What the predictions favor in a minibinder against the MJ1316 domain

The target is an archaeal MJ1316 RNA cyclic group end recognition domain-containing protein.

Target sequence: MARSAREVLNALRWRNGFGLARAEIWVSDRTRPGAMRVVPGAEVTELGRRYFSTAHARIPYYKILRILYAAEVLFERKTPGR

Starting minibinder: SKAELERRADRLEDQLYPVQSQFLLVFDRNPGGSPAARAELARLYREMVSYYRQLHAIHVALEIMSGGSPAAAARTEEAAEFEEEEEEEQ

Structure prediction before any mutation:
């Protein structure tokens, strides 16, 4: 089930029984040791076409490395079977 | 054209994915951050940034073609990250 990061975030936002605010979004971040930071889903204000927004930033979906929800990995950059 | 830019972005993302995947593998296996692991993460990160720069440029062009402001598009987190690099002189 190779869903895009945007599809996963939208599912968490709009599907019953889920809540984007409980998600943890791992993104590339040059300013952090290890070059990664975690954006809490509660900080997301907009899910755009090519980026999502918080109060402080617009972040393109291609920088999302992993999405966790209730300790479950819902999205992760993996080499696809194609 | 718009379609050509979209196809180029898709190809770049396909090339980026395995680098990000390897980055995550190294990151997950090295929570303490050994010097060898940090060197490998830095190498992988430099490759990822190369893709981020190209993708950013394409996304700016696509946003302009869709009626967006060139200035607003250029002020994504990616652009801000490049500018902040110069503020870190210490």
């Amino acid at each position: 089930m190779a869903r895009s990061a945007r599809e996963v975030l939208n599912a968490l936002r709009w599907r019953n029984g889920f809540g984007l605010a409980r998600a943890e979004i791992w993104v590339s971040d040059r300013t952090r040791p290890g070059a990664m930071r975690v954006v809490p889903g509660a900080e997301v204000t907009e899910l755009g076409r090519r980026y999502f927004s918080t109060a402080h930033a617009r972040i393109p979906y291609y920088k999302i490395l992993r999405i966790l929800y209730a300790a479950e990995v819902l999205f992760e950059r993996k080499t696809p079977g194609r | 054209s718009k379609a050509e830019l979209e196809r180029r972005a898709d190809r770049l993302e396909d090339q980026l994915y395995p680098v990000q995947s390897q980055f995550l593998l190294v990151f997950d296996r090295n929570p303490g951050g050994s010097p060898a692991a940090r060197a490998e993460l830095a190498r992988l990160y430099r490759e990822m940034v190369s893709y981020y720069r190209q993708l950013h440029a394409i996304h700016v062009a696509l946003e302009i073609m869709s009626g967006g402001s060139p200035a607003a598009a250029a002020r994504t987190e990616e652009a801000a990250e490049f500018e902040e690099e110069e503020e870190e002189e210490q």

All structures and binding outcomes here come from prediction, and none has been measured.

Round 1. L24F/L55V/E77L is predicted to be very harmful, and the starting design remains the incumbent. Binder Leu24 originally rests against target Leu65 and Glu76, Leu55 against target Tyr62, and Glu77 forms salt bridges with target Arg37 and Lys63. The variant has no reliable placement to inspect. Leucine cannot keep those salt bridges, but the two reshaped hydrophobic side chains could also be responsible.

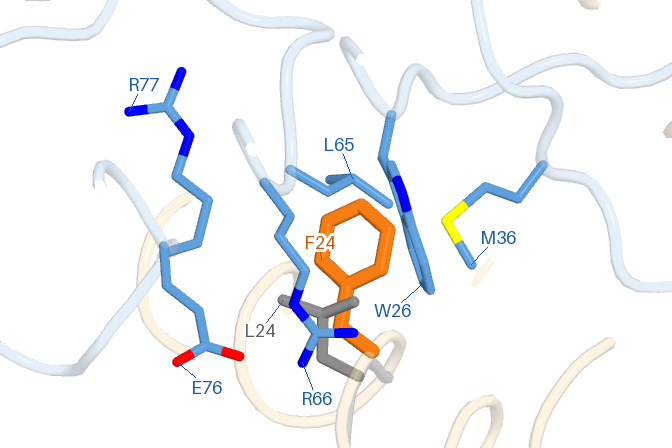
L24F overlaid on the earlier pose near target Leu65 and Glu76, with the old side chain gray, the new one orange and target residues blue. Throughout, dashed lines are the polar contacts of just the one model drawn; a bond that most other predictions lack is treated as absent in the text.

Round 2. P18M/L24Y/E63D comes out far behind in the prediction. In the incumbent, Pro18 only grazes target Thr79, and Glu63 pairs with target Arg58. Again the model cannot settle on a complex. Both variants so far put an aromatic ring at binder position 24, which suggests crowding near target Leu65, though neither tests that mutation alone.

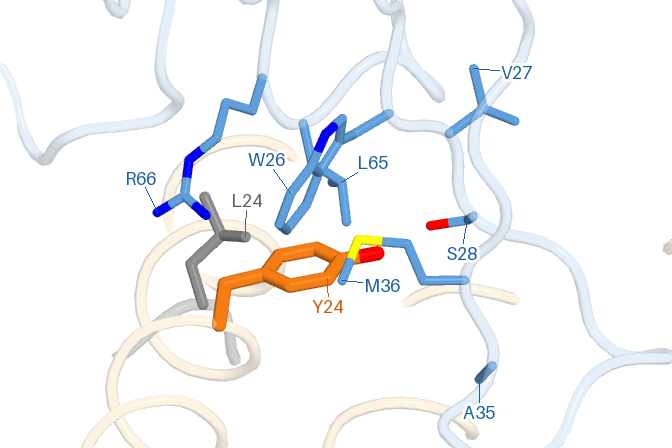
L24Y superimposed on the earlier pose, near target Trp26, Met36 and Leu65.

Round 3. E6S/Q20N/F23M is much less likely to bind, by the model, and yields no trustworthy pose. Serine gives up the salt bridge from Glu6 to target Arg50, and methionine replaces a ring lying against target Ala35 and Leu65. Binder Gln20 hydrogen bonds to both the target's Tyr62 backbone and Arg77. Asparagine keeps the amide but is one carbon shorter, so it may not reach.

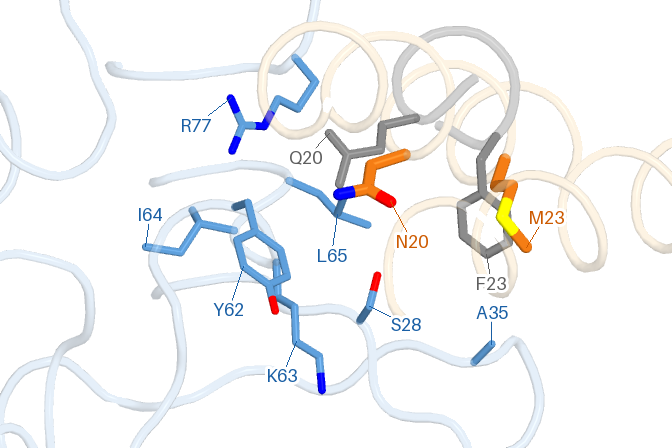
Q20N and F23M laid onto the earlier pose, with target Ala35, Tyr62, Leu65 and Arg77.

Round 4. L25E/H59F is predicted to be beneficial and becomes the incumbent. Binder position 25 has no consistent target contact before or after. His59 sits against target Arg50 and Tyr62, and Phe59 keeps these while adding Tyr51. A less polar ring plausibly suits this patch of tyrosines and the aliphatic stem of arginine, although the mutations are not separated. Binder Leu16 also comes into contact with target Tyr62, and Pro18 with target Pro80.

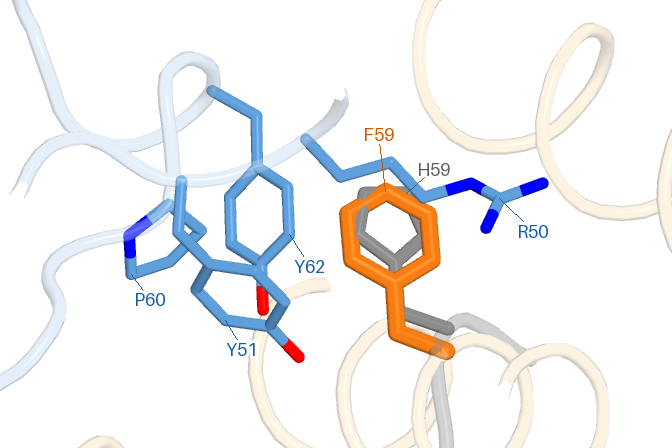
H59F among target Arg50, Tyr51, Pro60 and Tyr62.

Round 5. L62M/R75Q/E83A is predicted to be neutral, so the incumbent stays. Binder Met62 leans on target Arg50 just as leucine does, and position 83 stays clear of the target. Gln75 makes a backbone-to-backbone hydrogen bond with target Arg58, while neighboring Thr76 trades its hydrogen bond to that residue for simple packing. The exchanges may roughly cancel.

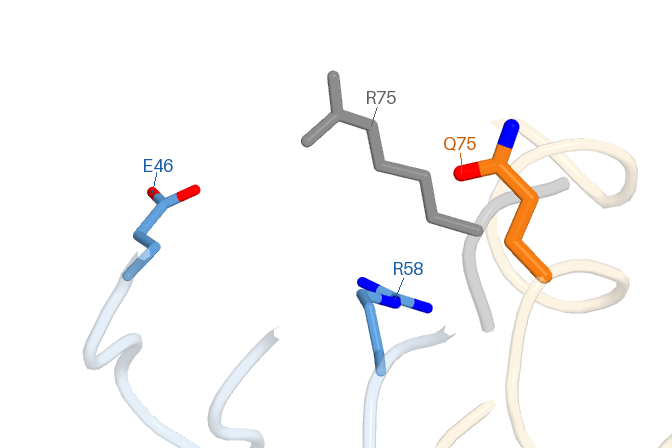
R75Q shown with target Glu46 and Arg58.

Round 6. L24M/F27L/L62G comes out level in the prediction and is not kept. Met24 retains target Met36 and Leu65 and swaps Glu76 for Trp26 and Arg66, so a flexible hydrophobic chain seems to fit here. Leu27 loses target Trp26 but holds Met36, and Gly62 lets go of target Arg50. Neither the binder's ring at 27 nor its side chain at 62 looks essential.

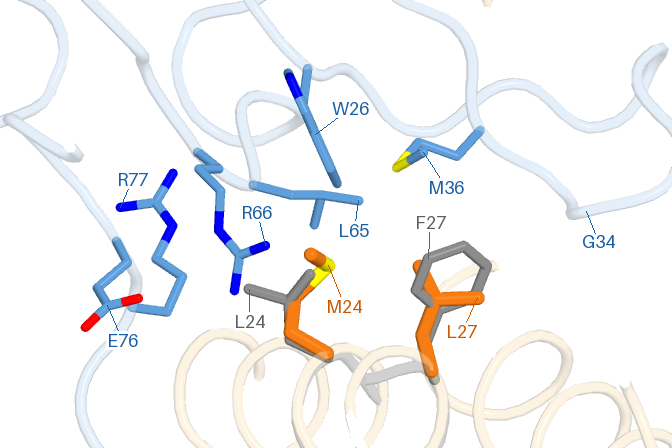
L24M and F27L beside target Trp26, Met36, Leu65 and Arg66.

Round 7. E6K/Y45F/A72R is predicted to be strongly deleterious, with no dependable docking. Lysine puts a positive charge where Glu6 pairs with target Arg49 and Arg50. Arginine adds another at Ala72, whose backbone hydrogen bonds to target Arg58. Phenylalanine removes the hydroxyl linking Tyr45 to the target's Arg30 backbone. Repulsion from this arginine-rich surface is a reasonable suspect, but nothing isolates it.

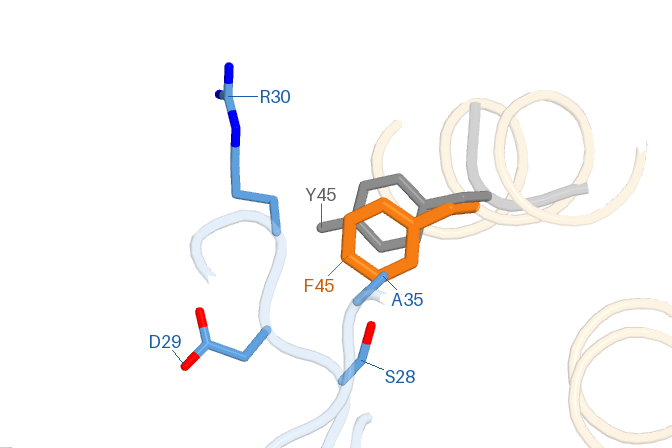
Y45F placed on the earlier pose, next to target Arg30 and Ala35.

Round 8. E13T/M48P/E83Q falls far behind in the prediction. Binder position 13 only skims the target either way, position 83 stays out of contact, and Pro48 loses methionine's faint touch on target Ser28. Binder Tyr17 gains contacts with target Lys78 and Thr79, while Pro18 loses target Pro80. These shifts hardly explain so large a drop. More likely, proline distorts the binder's second helix, since it lacks the backbone NH that a helix needs.

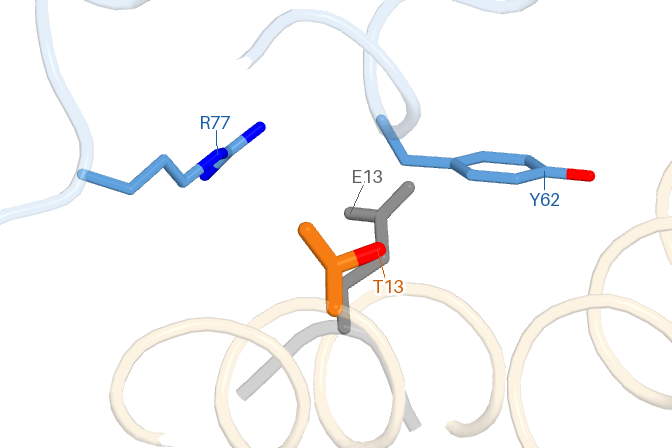
E13T near target Tyr62 and Arg77.

Round 9. L16R/Y45F/F59Y is predicted to be very harmful, and the model finds no convincing complex. Binder Leu16 and Phe59 both touch target Tyr62, so the variant introduces a charge and a hydroxyl into a largely nonpolar cluster. It also removes the Tyr45 hydrogen bond to target Arg30. Y45F has now appeared in two large losses, but with other plausible causes each time.

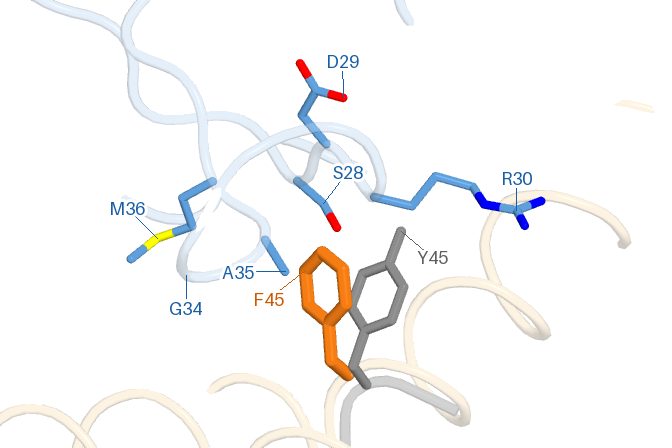
Y45F overlaid on the earlier pose, alongside target Ser28, Asp29, Arg30 and Ala35.

Round 10. E6A/F23W/E83R is more likely to bind, by the model, and takes over as incumbent. Phe23 at this stage contacts target Met36, and the larger Trp23 spans Met36 and Leu65, while binder Leu24 picks up target Trp26. Better hydrophobic coverage is the likeliest explanation, though unproven. Arg83 makes no lasting contact. Ala6 drops the salt bridges to target Arg49 and Arg50, so those appear dispensable.

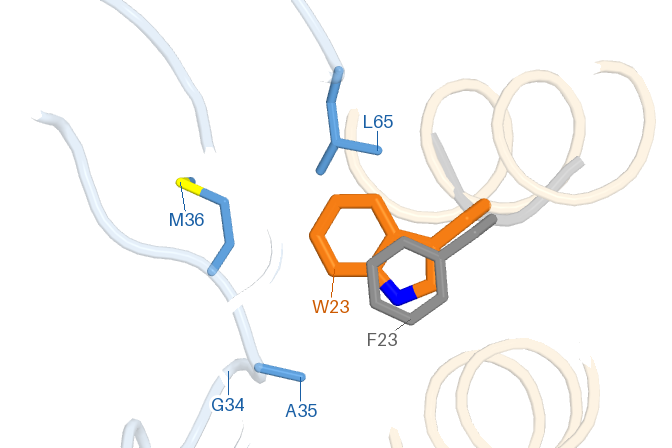
F23W next to target Gly34, Ala35, Met36 and Leu65.

Round 11. W23F/Y45L/R75K is much less likely to bind, by the model, and cannot be placed with confidence. It shrinks the ring covering target Met36 and Leu65 and removes the aromatic side chain lying on target Arg30 and Ala35. R75K is a conservative change at a marginal contact. Since Phe23 docks well enough in earlier incumbents, I suspect Y45L, perhaps compounded by the reversion.

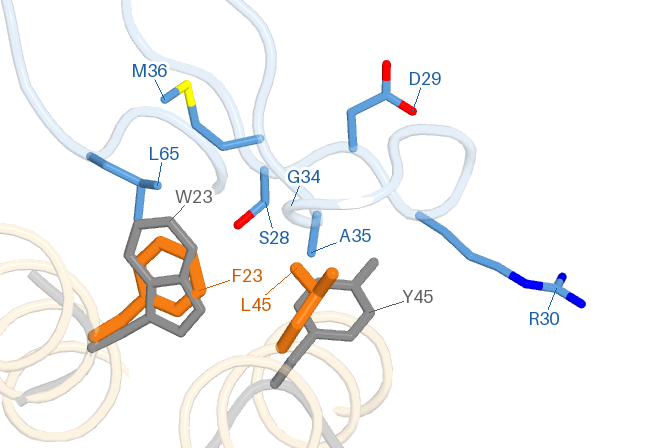
Y45L and W23F superimposed on the earlier pose, with target Arg30, Ala35, Met36 and Leu65.

Round 12. L24V/L55F/E85Q comes out behind in the prediction. Leu24 sits against target Trp26 and Leu65, whereas the shorter valine just brushes Leu65 and Arg66. Phe55 still touches target Tyr62, but binder Glu13, Leu16 and Tyr17 all lose it, perhaps displaced by the extra bulk. Gln85 keeps the contact with target Arg30. The likely problem is too little side chain at 24, too much at 55, or both.

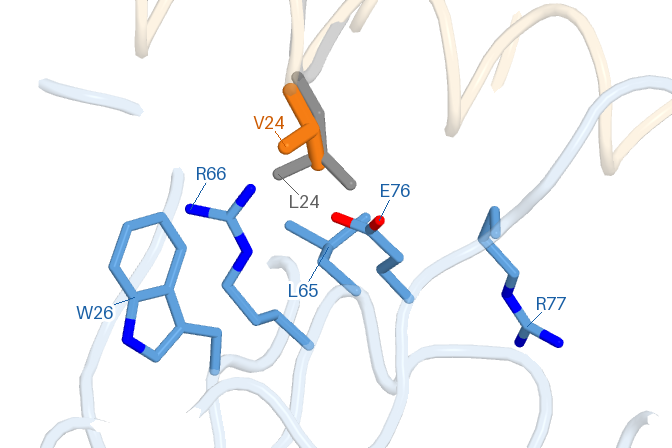
L24V with target Trp26, Leu65 and Arg66.

Round 13. P18I/D28Y is predicted to be deleterious. Ile18 mostly withdraws from target Pro80. Tyr28 exchanges aspartate's salt bridge with target Arg66 for hydrogen bonds to Arg66 and Glu76, plus packing that extends to Trp26. Binder Ser21 loses its bond to the target's Arg77 backbone. Additional contacts do not guarantee a better prediction, and here the charge pair or the proline may be worth more.

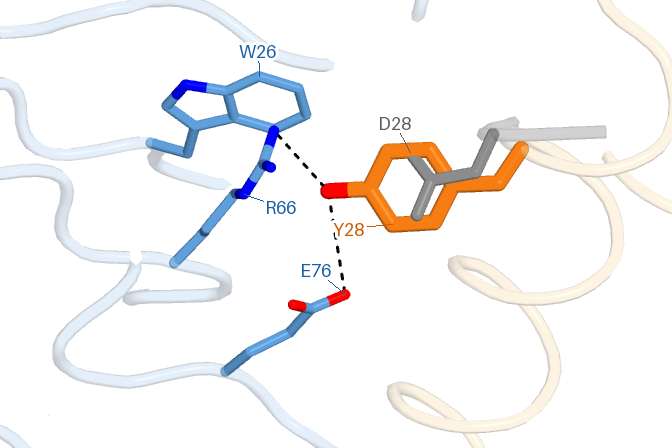
D28Y among target Trp26, Arg66 and Glu76.

Round 14. Y45F/E63D is predicted to be harmless, but offers no gain and is not carried forward. Phe45 loses the hydrogen bond yet stays against target Arg30 and Ala35, and Asp63 still pairs with target Arg58. The ring therefore seems sufficient at binder position 45, at least in this background. That shifts suspicion in rounds 2, 7 and 9 toward the accompanying mutations.

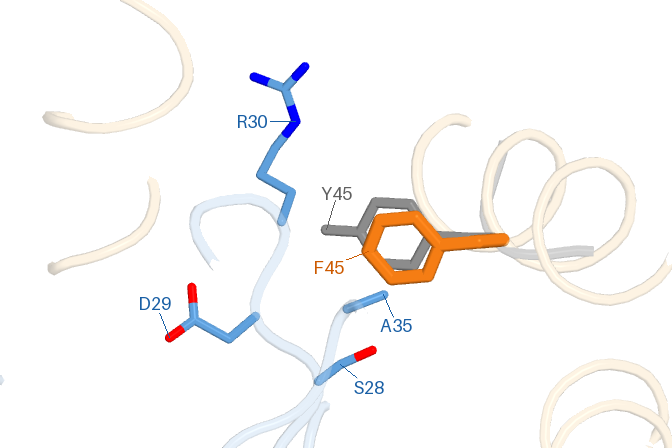
Y45F beside target Arg30 and Ala35.

Round 15. S21G/F27L/E77D comes out ahead in the prediction and is the new incumbent. Gly21 surrenders serine's hydrogen bonds to target Arg77 and Thr79, and Leu27 has only slight contact with target Trp26. Binder Asp77 keeps the salt bridge to target Arg37 and the backbone bond to Arg58, leaves Ile59, and adds a salt bridge to Lys63. The shorter acid may sit better between the positive charges. Binder Leu24 also reaches target Arg77, so the credit cannot be assigned to one mutation.

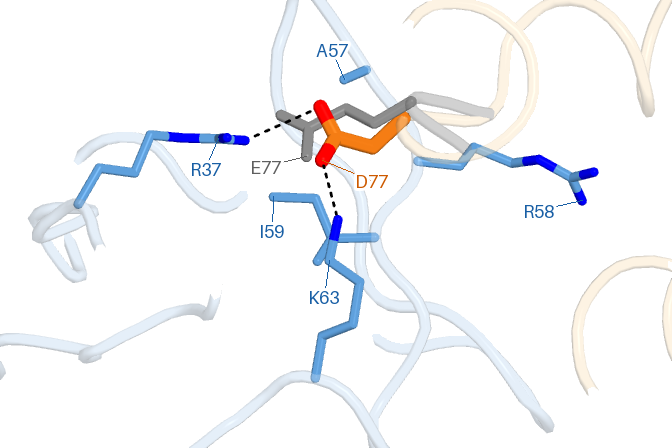
E77D with target Arg37, Arg58, Ile59 and Lys63.

Round 16. L16I/L55V/E85A is predicted to be strongly deleterious, leaving no credible pose. Both binder leucines rest on target Tyr62. Their replacements branch at the beta carbon, which changes their shape and is less favorable in a helix. Alanine also removes the salt bridge from Glu85 to target Arg30. As in round 1, L55V is a suspect without being tested alone.

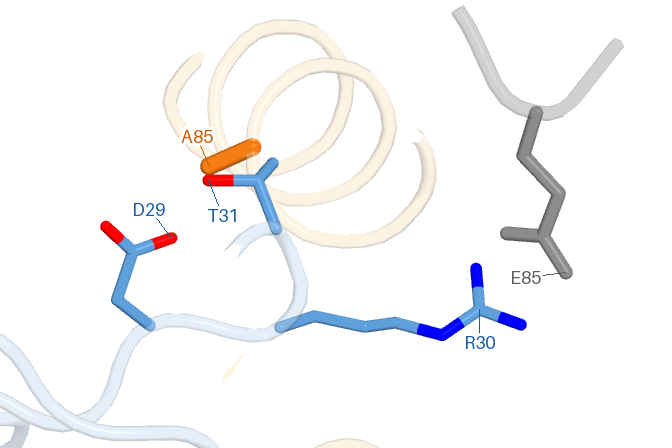
E85A laid onto the earlier pose, near target Asp29, Arg30 and Thr31.

Round 17. V49E/Y52D/L55M is less likely to bind, by the model. Tyr52 hydrogen bonds to target Ser28 and lies against Tyr62 and Lys63. Asp52 instead hydrogen bonds to Tyr62 and pairs with Lys63, without the ring's packing. Met55 stays on target Tyr62, and Glu49 scarcely reaches target Arg30. Binder His56 loses its bond to Tyr62, and Asp77 its salt bridge to Arg37. Added negative charge apparently does not make up for lost fit.

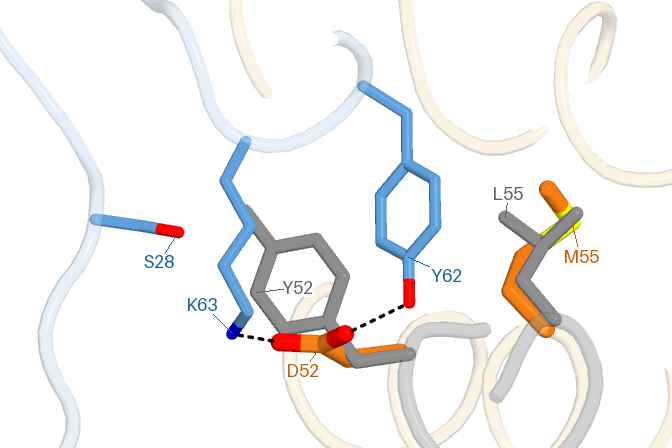
Y52D and L55M around target Ser28, Tyr62 and Lys63.

Round 18. Q20M/L55K lands far behind in the prediction, with no reliable binding arrangement. Methionine has roughly glutamine's length but cannot reproduce its hydrogen bonds to the target's Tyr62 backbone and Arg77. Lysine puts a charge where leucine meets the Tyr62 ring. Either could be enough, and every variant altering binder position 20 or 55 has fared worse.

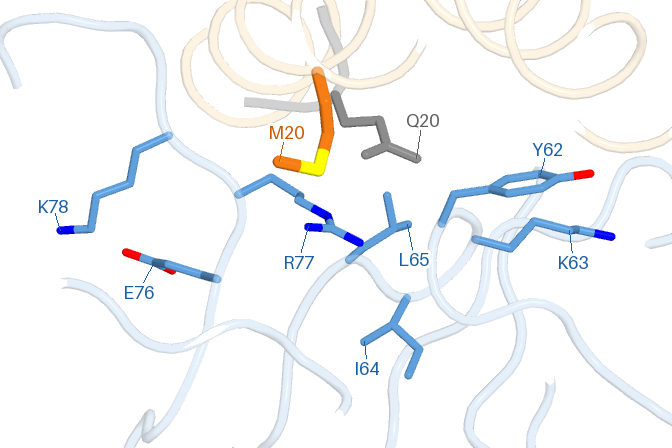
Q20M overlaid on the earlier pose, with target Tyr62, Leu65 and Arg77.

Round 19. Q22R/E81D/E84L is predicted to be neutral, and the incumbent stands. Arg22 loosens the contact with target Thr79. Asp81 loses a hydrogen bond to the target's Arg30 backbone but keeps its salt bridge to Lys63, while Leu84 gains packing on target Arg30 and Thr31. These small losses and gains may offset each other.

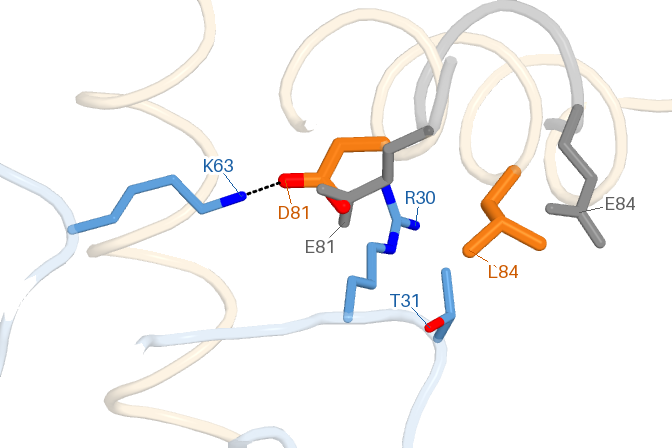
E81D and E84L near target Arg30, Thr31 and Lys63.

The best design overall is the round 15 incumbent, carrying E6A/S21G/F23W/L25E/F27L/H59F/E77D/E83R. It comes out far ahead of the start in the prediction, with a confidently modelled interface.

Final minibinder: SKAELARRADRLEDQLYPVQGQWLEVLDRNPGGSPAARAELARLYREMVSYYRQLHAIFVALEIMSGGSPAAAARTDEAAEFREEEEEEQ

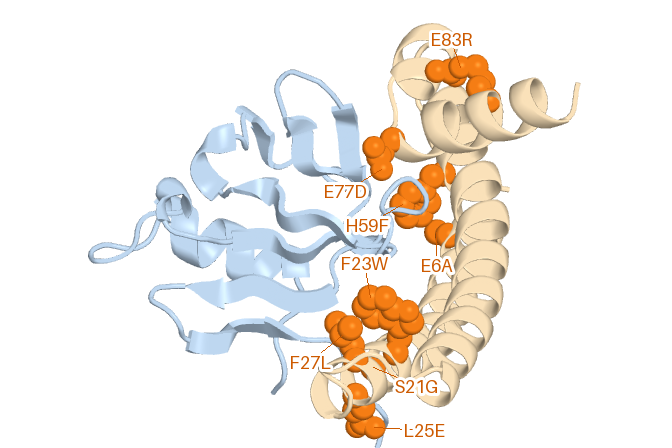
The final complex, with the target pale blue, the binder pale orange and side chains that differ from the start as orange spheres.

The predictions favor a close-fitting, mostly hydrophobic cluster around target Tyr62: leucines at binder positions 16 and 55, Tyr52, and Phe59, which also covers target Arg50 and Tyr51. Next to this, Gln20 supplies an amide long enough to reach the target's Tyr62 backbone and Arg77. The patch formed by target Trp26, Met36 and Leu65 suits tryptophan at 23 and leucine or methionine at 24. Position 45 appears to need an aromatic ring against target Arg30 and Ala35, with the hydroxyl optional.

Around that core, the model favors acids facing the target's positive charges: Asp77 with Arg37 and Lys63, Glu78 and Glu81 with Lys63, Glu85 with Arg30, Asp28 with Arg66, and either acid at 63 with Arg58. In the final model, Glu25 also pairs with target Arg82. Binder positions 27, 62 and 83 look tolerant, and the acid at 6 can go.

Because mutations always come in groups, the cautions are inferences. The predictions argue against aromatics or valine at binder position 24, replacing Gln20 or Leu55, losing the ring at 45 or 52, putting proline inside the second helix, and pointing new positive charge at the target's arginines or into the cluster around its Tyr62.